# An antibody against the helical face of phosphoheptose isomerase

An aspartate sits on a helix of phosphoheptose isomerase from a Marinimicrobia bacterium, with a second aspartate next door and a leucine and an isoleucine a turn away. Negative charge and greasy surface lie side by side here, bordered by a strand and some polar loops. Our binder for this site is an antibody Fv, made of heavy and light variable domains.

The target: MSDKLDPKQIIISNNEVTNAMLTTCIDDILIASEILIDAINNGNKVLWCGNGGSAADSQHMSTELMGGLRNHDRPPIPSIALTTDSSFLTAWSNDTDFNTLFSRQIEAIGNSGDVLIAISTSGNSENIVEAVNMAKKMNIKIIILTGKNGGKLNGRGDIVINIPSNDTQRIQEGHLLTEHILCEMLESSL

The starting design: VH: QVQLLQSGAELVRPGASVTLSCKASGYNFTIAAIHWVKQTPVRGLDWIGAFYPIFDEIASNQKVKGRAILTADKSSSTAYMELRSLTSEDSAVYYCTRRSSVPGKPVWGTGTTVTVSS VL: DVLMTQTPLSLPVSLGGQASISCRSSQSLVGANGISYLEWYLQKPGQSPKLLIYKGSNRASGVPDRFSGSGSGTDFTLKISRVETEDLGVYYCFQRLHEPRTFGGGTKLEIK

Every structure and binding outcome below is a computer's prediction, and none comes from an experiment. Numbering runs sequentially along each chain. Antibody residues are marked heavy or light, and unmarked ones belong to the target.

That aspartate is D27, and it starts out in a salt bridge with light R101. The heavy chain covers the neighboring hydrophobic residues, including L30 and I31, while CDR-L1 reaches toward the loops. Each mutant is built on the best design so far and compared with it.

## The light chain and the target's loops

The first mutant changes N to M at light position 33, and its predicted affinity is much lower. The original asparagine, in CDR-L1, rests against target K148, P164 and S165. It hydrogen bonds to N162 and the backbone of I163, and its own backbone pairs with that of N149. With methionine, the complex cannot be modelled reliably, so the new contacts are unknown. A long, nonpolar side chain is probably a poor match for this polar niche.

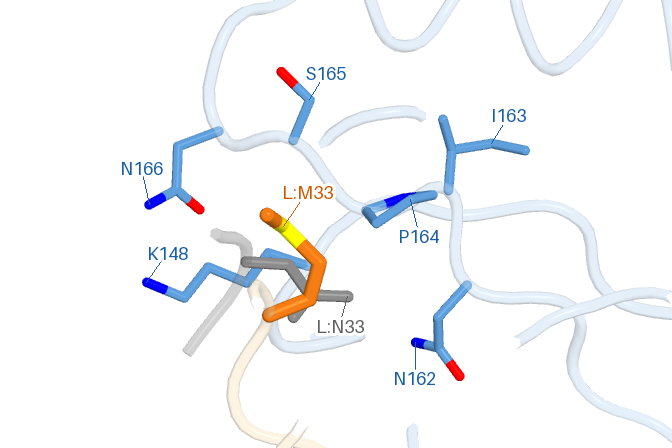
N to M at light position 33 near target K148 and N162 to N166, with the old side chain in gray, the new one in orange and target residues in blue. Throughout, dashed lines are the polar contacts of just the one model drawn; only those that persist from model to model count as bonds in the text.

Changing K to H at light position 55, in CDR-L2, leaves predicted affinity about where it was. The lysine only brushes target N154 and V160, whereas histidine hydrogen bonds to N154. Elsewhere, heavy H35 and S101 gain hydrogen bonds to D27 and D28, respectively, but CDR-H3 lets go of I35 and D158, and light N33 loses its backbone bond to N149. Gains and losses may cancel, and the lysine stays.

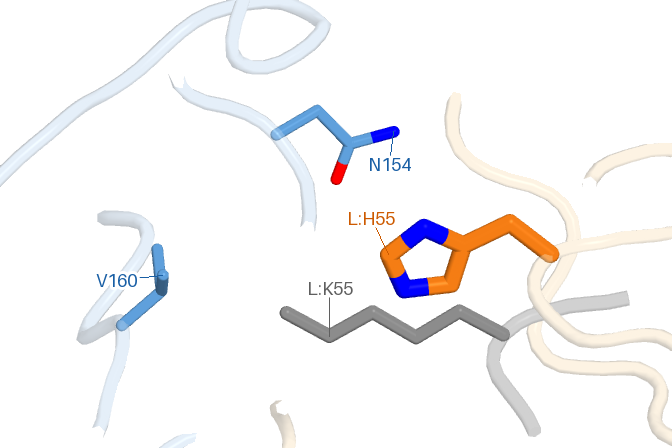
K to H at light position 55, beside target N154 and V160.

N to V at light position 33 is predicted to diminish binding sharply. Again, no dependable model of the complex emerges. Valine is compact, so length alone is unlikely to be the trouble at this position. It branches close to the backbone and has no polar group to offer target N162 or the nearby main chain.

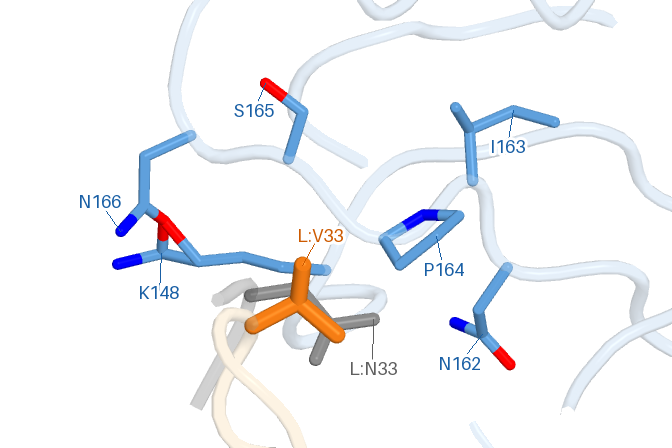
N to V at light position 33, with target K148 and N162 to N166.

With N to T at light position 33, predicted affinity is lower, though the drop is smaller than with valine. Threonine keeps most of asparagine's contacts, including the bonds to target N149 and N162, and trades the hydrogen bond to I163's backbone for one to K148's. Further off, heavy Y52 gains a hydrogen bond to D27 and light L97 loses its backbone bond to T23. Threonine is shaped like valine but carries a hydroxyl, which suggests that polarity helps here and branching may hurt. Asparagine remains in place.

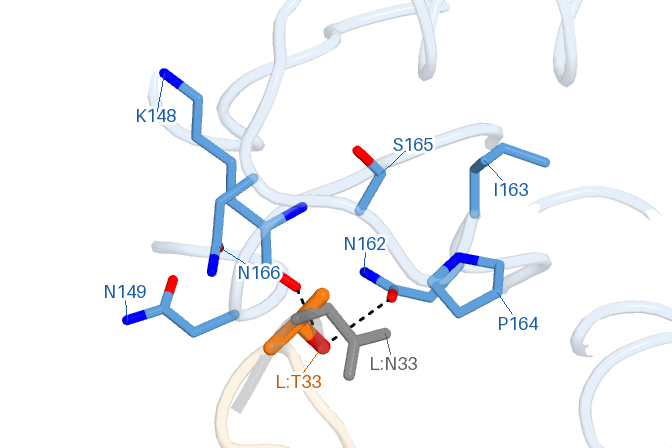
N to T at light position 33, among target K148, N149 and N162 to N166.

## Along the target's helix

Mutating R to L at light position 101, in CDR-L3, gives a far lower predicted affinity. The arginine forms the salt bridge with target D27, which leucine cannot do, and the mutant has no trustworthy modelled arrangement. The likely lesson is that an aspartate covered by a binder needs a compensating partner. The arginine is kept.

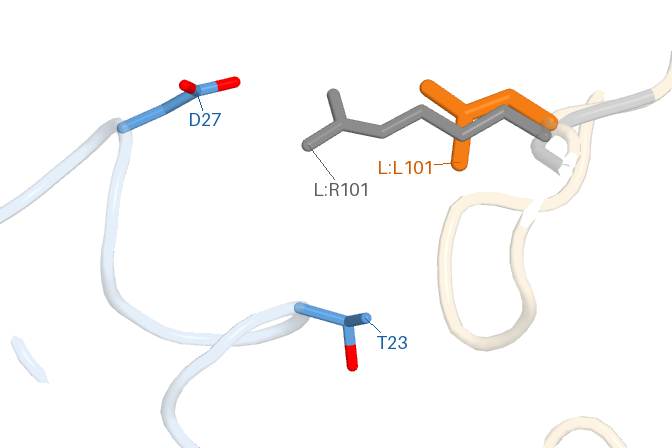
R to L at light position 101, next to target T23 and D27.

R to F at heavy position 99, in CDR-H3, is predicted to diminish binding. The arginine lies along target D27 and I31 without forming a salt bridge, and phenylalanine only grazes them. Other contacts shuffle: heavy I31 reaches S33, heavy H35 bonds to D27 and heavy R98 meets target I31, while contacts with I35, D158 and N149 fall away. Those same losses came at no net cost with histidine at light 55, so the local fit is the better suspect. A flexible chain with a charged tip probably suits this acidic and greasy boundary better than a rigid ring, and arginine stays.

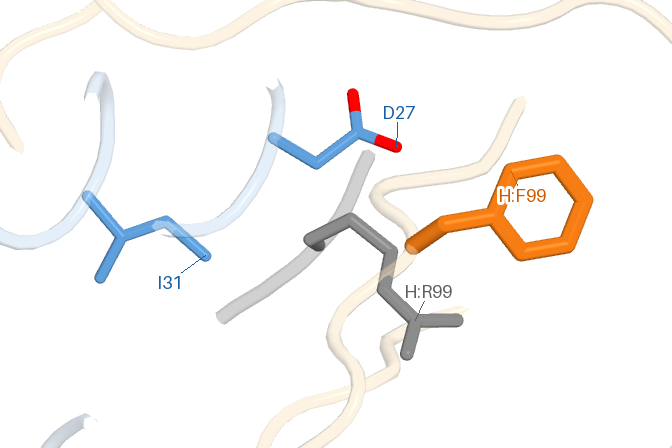
R to F at heavy position 99, beside target D27 and I31.

A to L at heavy position 32, in CDR-H1, is predicted to boost binding. Alanine makes no lasting contact, but leucine reaches target L30, I31 and E34, plausibly burying hydrophobic surface that was poorly covered. Heavy I54 and F55 also settle against L30. Across the interface, light A32 loses its backbone bond to N166, and light N33 gives up K148 and a hydrogen bond to N162 while gaining T24. This mutant becomes the best design so far.

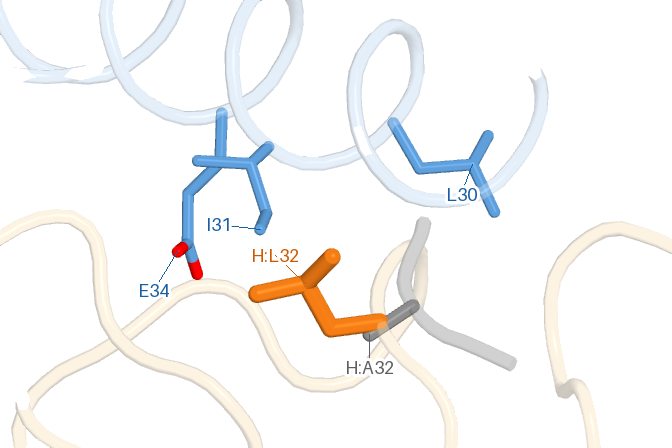
A to L at heavy position 32, with target L30, I31 and E34.

## CDR-H3 and CDR-L1

The next mutant combines R to I at heavy position 99, S to V at heavy position 100 and N to Y at light position 33. Its predicted affinity is much lower. Beforehand, heavy R99 leans on target I31 and heavy S100 skims it, while light N33 sits against T24, N162 and P164 and bonds to the backbones of N149 and N162. Afterward, the model is too uncertain to show contacts. Bulky tyrosine in the polar niche and the loss of the arginine both fit earlier results, but the blame cannot be divided, and none of these mutations is kept.

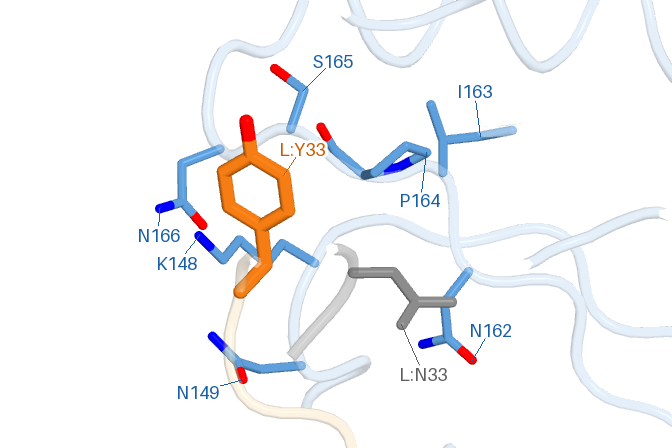
N to Y at light position 33, laid onto the earlier design's pose near target K148, N149 and N162 to N166.

Pairing P to A at heavy position 103 with N to D at light position 33 gives a higher predicted affinity. Heavy 103 hardly reaches target D158 as either residue. Aspartate at light 33 keeps the contacts with T24, N162 and P164 and the backbone pairing with N149, but loses the hydrogen bond to N162's backbone. These contacts do not explain the gain, and neither mutation is tested alone. Aspartate does preserve asparagine's short, polar shape, which may be why it fits. Both mutations carry forward.

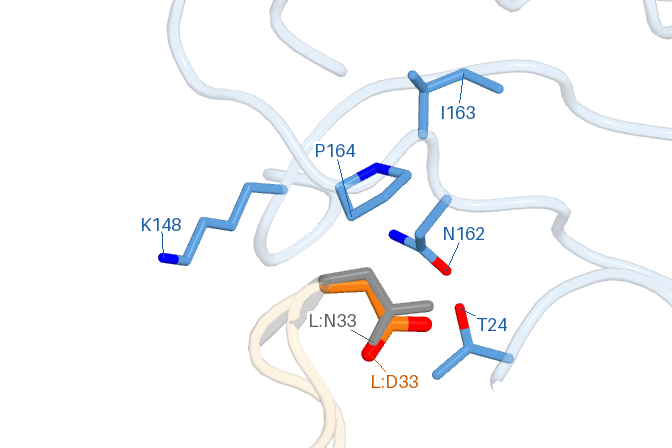
N to D at light position 33, with target T24, K148 and N162 to P164.

## The hydrophobic patch and the rim

Three heavy-chain mutations arrive together: A to P at position 33, I to V at position 54 and S to T at position 101. The combination is predicted to boost binding. Proline lightly touches target L30, where alanine had no stable contact, and valine rests on L30 as isoleucine did. Threonine keeps serine's contact with I35 and adds E34. A snugger fit along the helix or a stiffer CDR-H1 could contribute, though this mutant cannot separate them. It is now the best design so far.

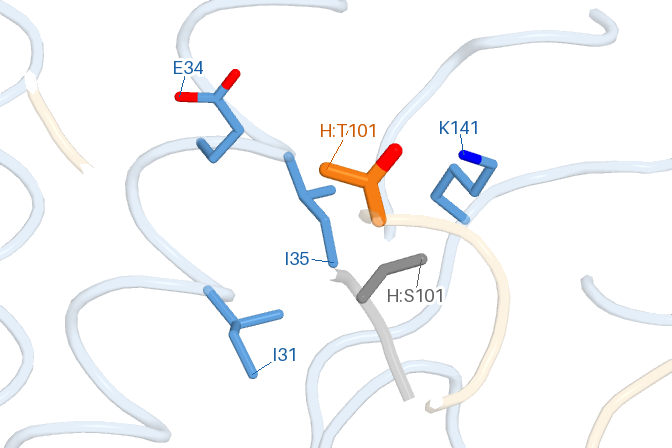
S to T at heavy position 101, near target I31, E34, I35 and K141.

Predicted affinity is essentially unchanged by A to S at light position 32. Both residues make only glancing contact with target A20, T24, K148 and P164. The added hydroxyl finds no hydrogen bond at this edge of the interface, so alanine is retained.

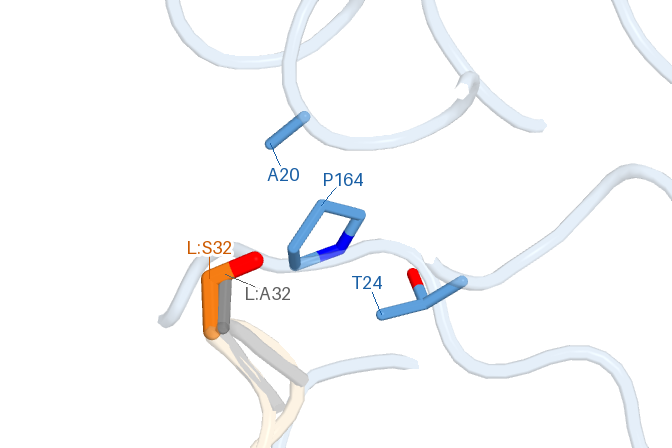
A to S at light position 32, near target A20, T24 and P164.

For L to Y at heavy position 32, predicted affinity is lower. Tyrosine still touches target L30 and I31, but it loses E34 and meets D27 instead, without hydrogen bonding to it. Taken with the alanine result, this suggests a space sized for a medium aliphatic side chain: alanine falls short, and a large ring fits less well. Leucine stays.

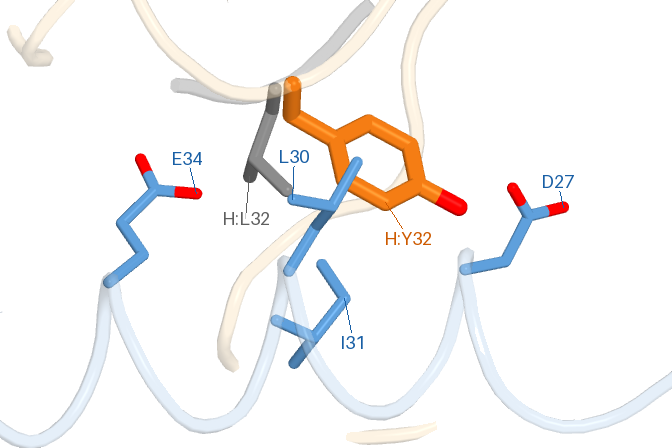
L to Y at heavy position 32, with target D27, L30, I31 and E34.

## The acidic residues and their surroundings

I to T at light position 35, together with R to Y at light position 96, is predicted to diminish binding greatly. In the best design so far, the isoleucine lies against target N149 and N162, and the arginine forms salt bridges with D27 and D28. Threonine keeps only a faint touch on N162, and tyrosine has no consistent contact at all. Losing a positive charge beside the aspartates is a likely cost, but the lost packing could matter too. Both original residues are kept.

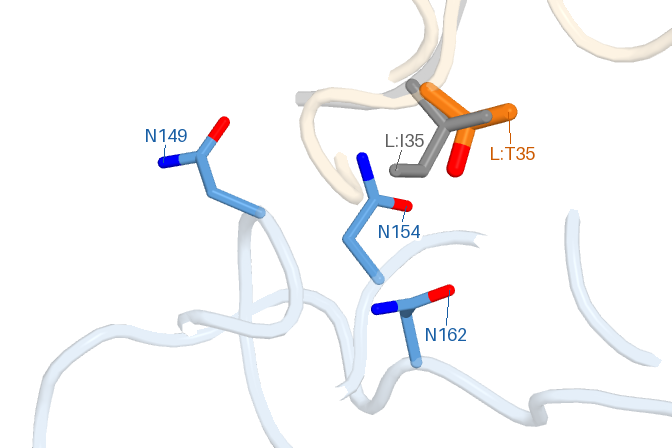
I to T at light position 35, near target N149, N154 and N162.

Another mutant changes F to M at heavy position 55, R to K at heavy position 98 and K to R at light position 55, with little effect on predicted affinity. Methionine loses phenylalanine's contact with target L30 and only skims I26. Lysine at heavy 98 makes a salt bridge with E34, which the arginine had by now all but left. Light K55, for its part, has come to form a salt bridge with D28 and a hydrogen bond to V160's backbone; arginine keeps both and adds a bond to N162. Heavy V54 also gains M185, while light Y37 loses its bond to T24's backbone. New polar contacts may offset weaker packing, and the mutant is set aside.

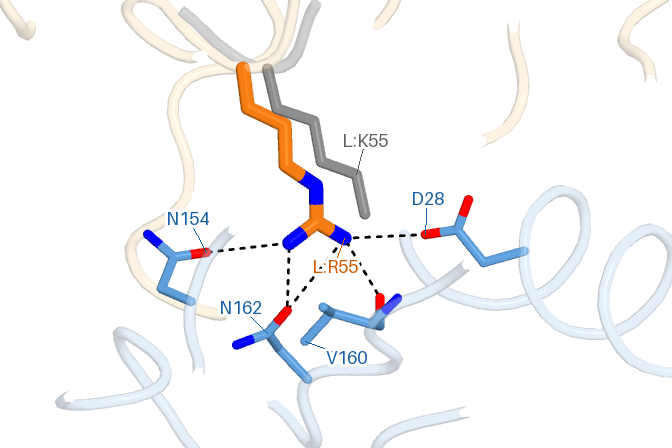
K to R at light position 55, with target D28, N154, V160 and N162.

Reverting T to S at heavy position 101 makes no real difference to predicted affinity. Serine holds the contacts with target E34 and I35, and adds a hydrogen bond to D38 and a backbone bond to K141, to no evident benefit. The earlier gain from the heavy-chain trio therefore probably owes more to position 33, position 54 or both. Threonine is retained.

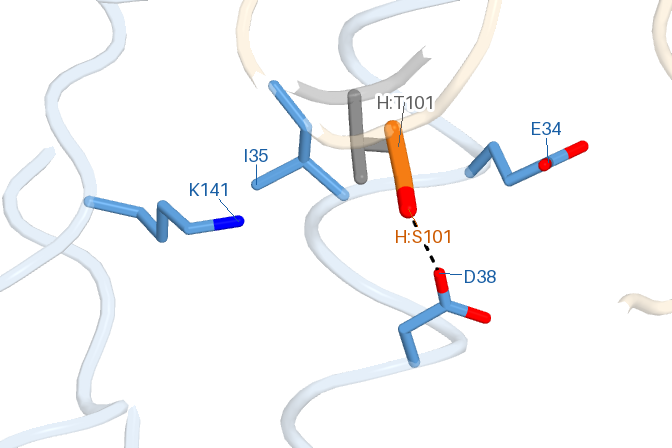
T to S at heavy position 101, beside target E34, I35, D38 and K141.

## The whole interface

The best design overall carries A to L at heavy 32, A to P at heavy 33, I to V at heavy 54, S to T at heavy 101, P to A at heavy 103 and N to D at light 33. Its predicted affinity is far higher than the starting design's, and its interface is modelled with confidence.

Its sequence: VH: QVQLLQSGAELVRPGASVTLSCKASGYNFTILPIHWVKQTPVRGLDWIGAFYPVFDEIASNQKVKGRAILTADKSSSTAYMELRSLTSEDSAVYYCTRRSTVAGKPVWGTGTTVTVSS VL: DVLMTQTPLSLPVSLGGQASISCRSSQSLVGADGISYLEWYLQKPGQSPKLLIYKGSNRASGVPDRFSGSGSGTDFTLKISRVETEDLGVYYCFQRLHEPRTFGGGTKLEIK

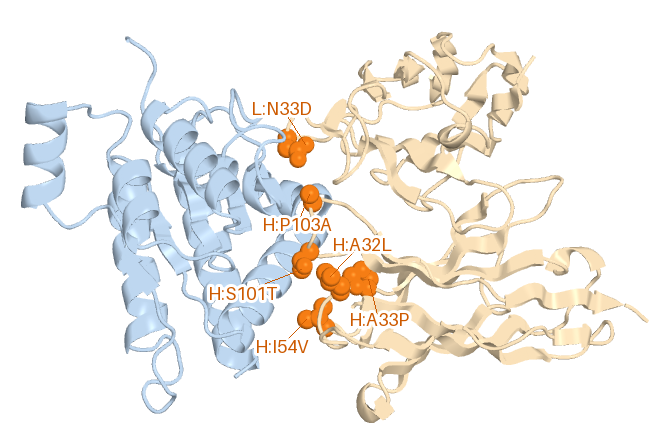
The final complex, with the target in pale blue, the binder in pale orange and side chains that differ from the start as orange spheres.

The predictions favor a binder that meets target D27 and D28 with positive charge. Light R101 pairs with D27, light R96 with both aspartates and light K55 with D28. Beside them, the patch around L30 and I31 favors close hydrophobic cover, with leucine at heavy 32 supported by heavy I31, Y52, V54 and F55. A flexible arginine suits heavy 99, and either serine or threonine serves at heavy 101. At the target's loops, the preference is for a short polar residue at light 33, asparagine or aspartate, with light I35 alongside, although that isoleucine is never tested alone.

The predictions argue against nonpolar, bulky or beta-branched residues at light 33, aromatic rings at heavy 32 or 99, and stripping the arginines from CDR-L3. Extra hydrogen bonds around the rim bring no clear predicted gain, while the clearest benefit from a single mutation comes from filling the space over L30 and I31.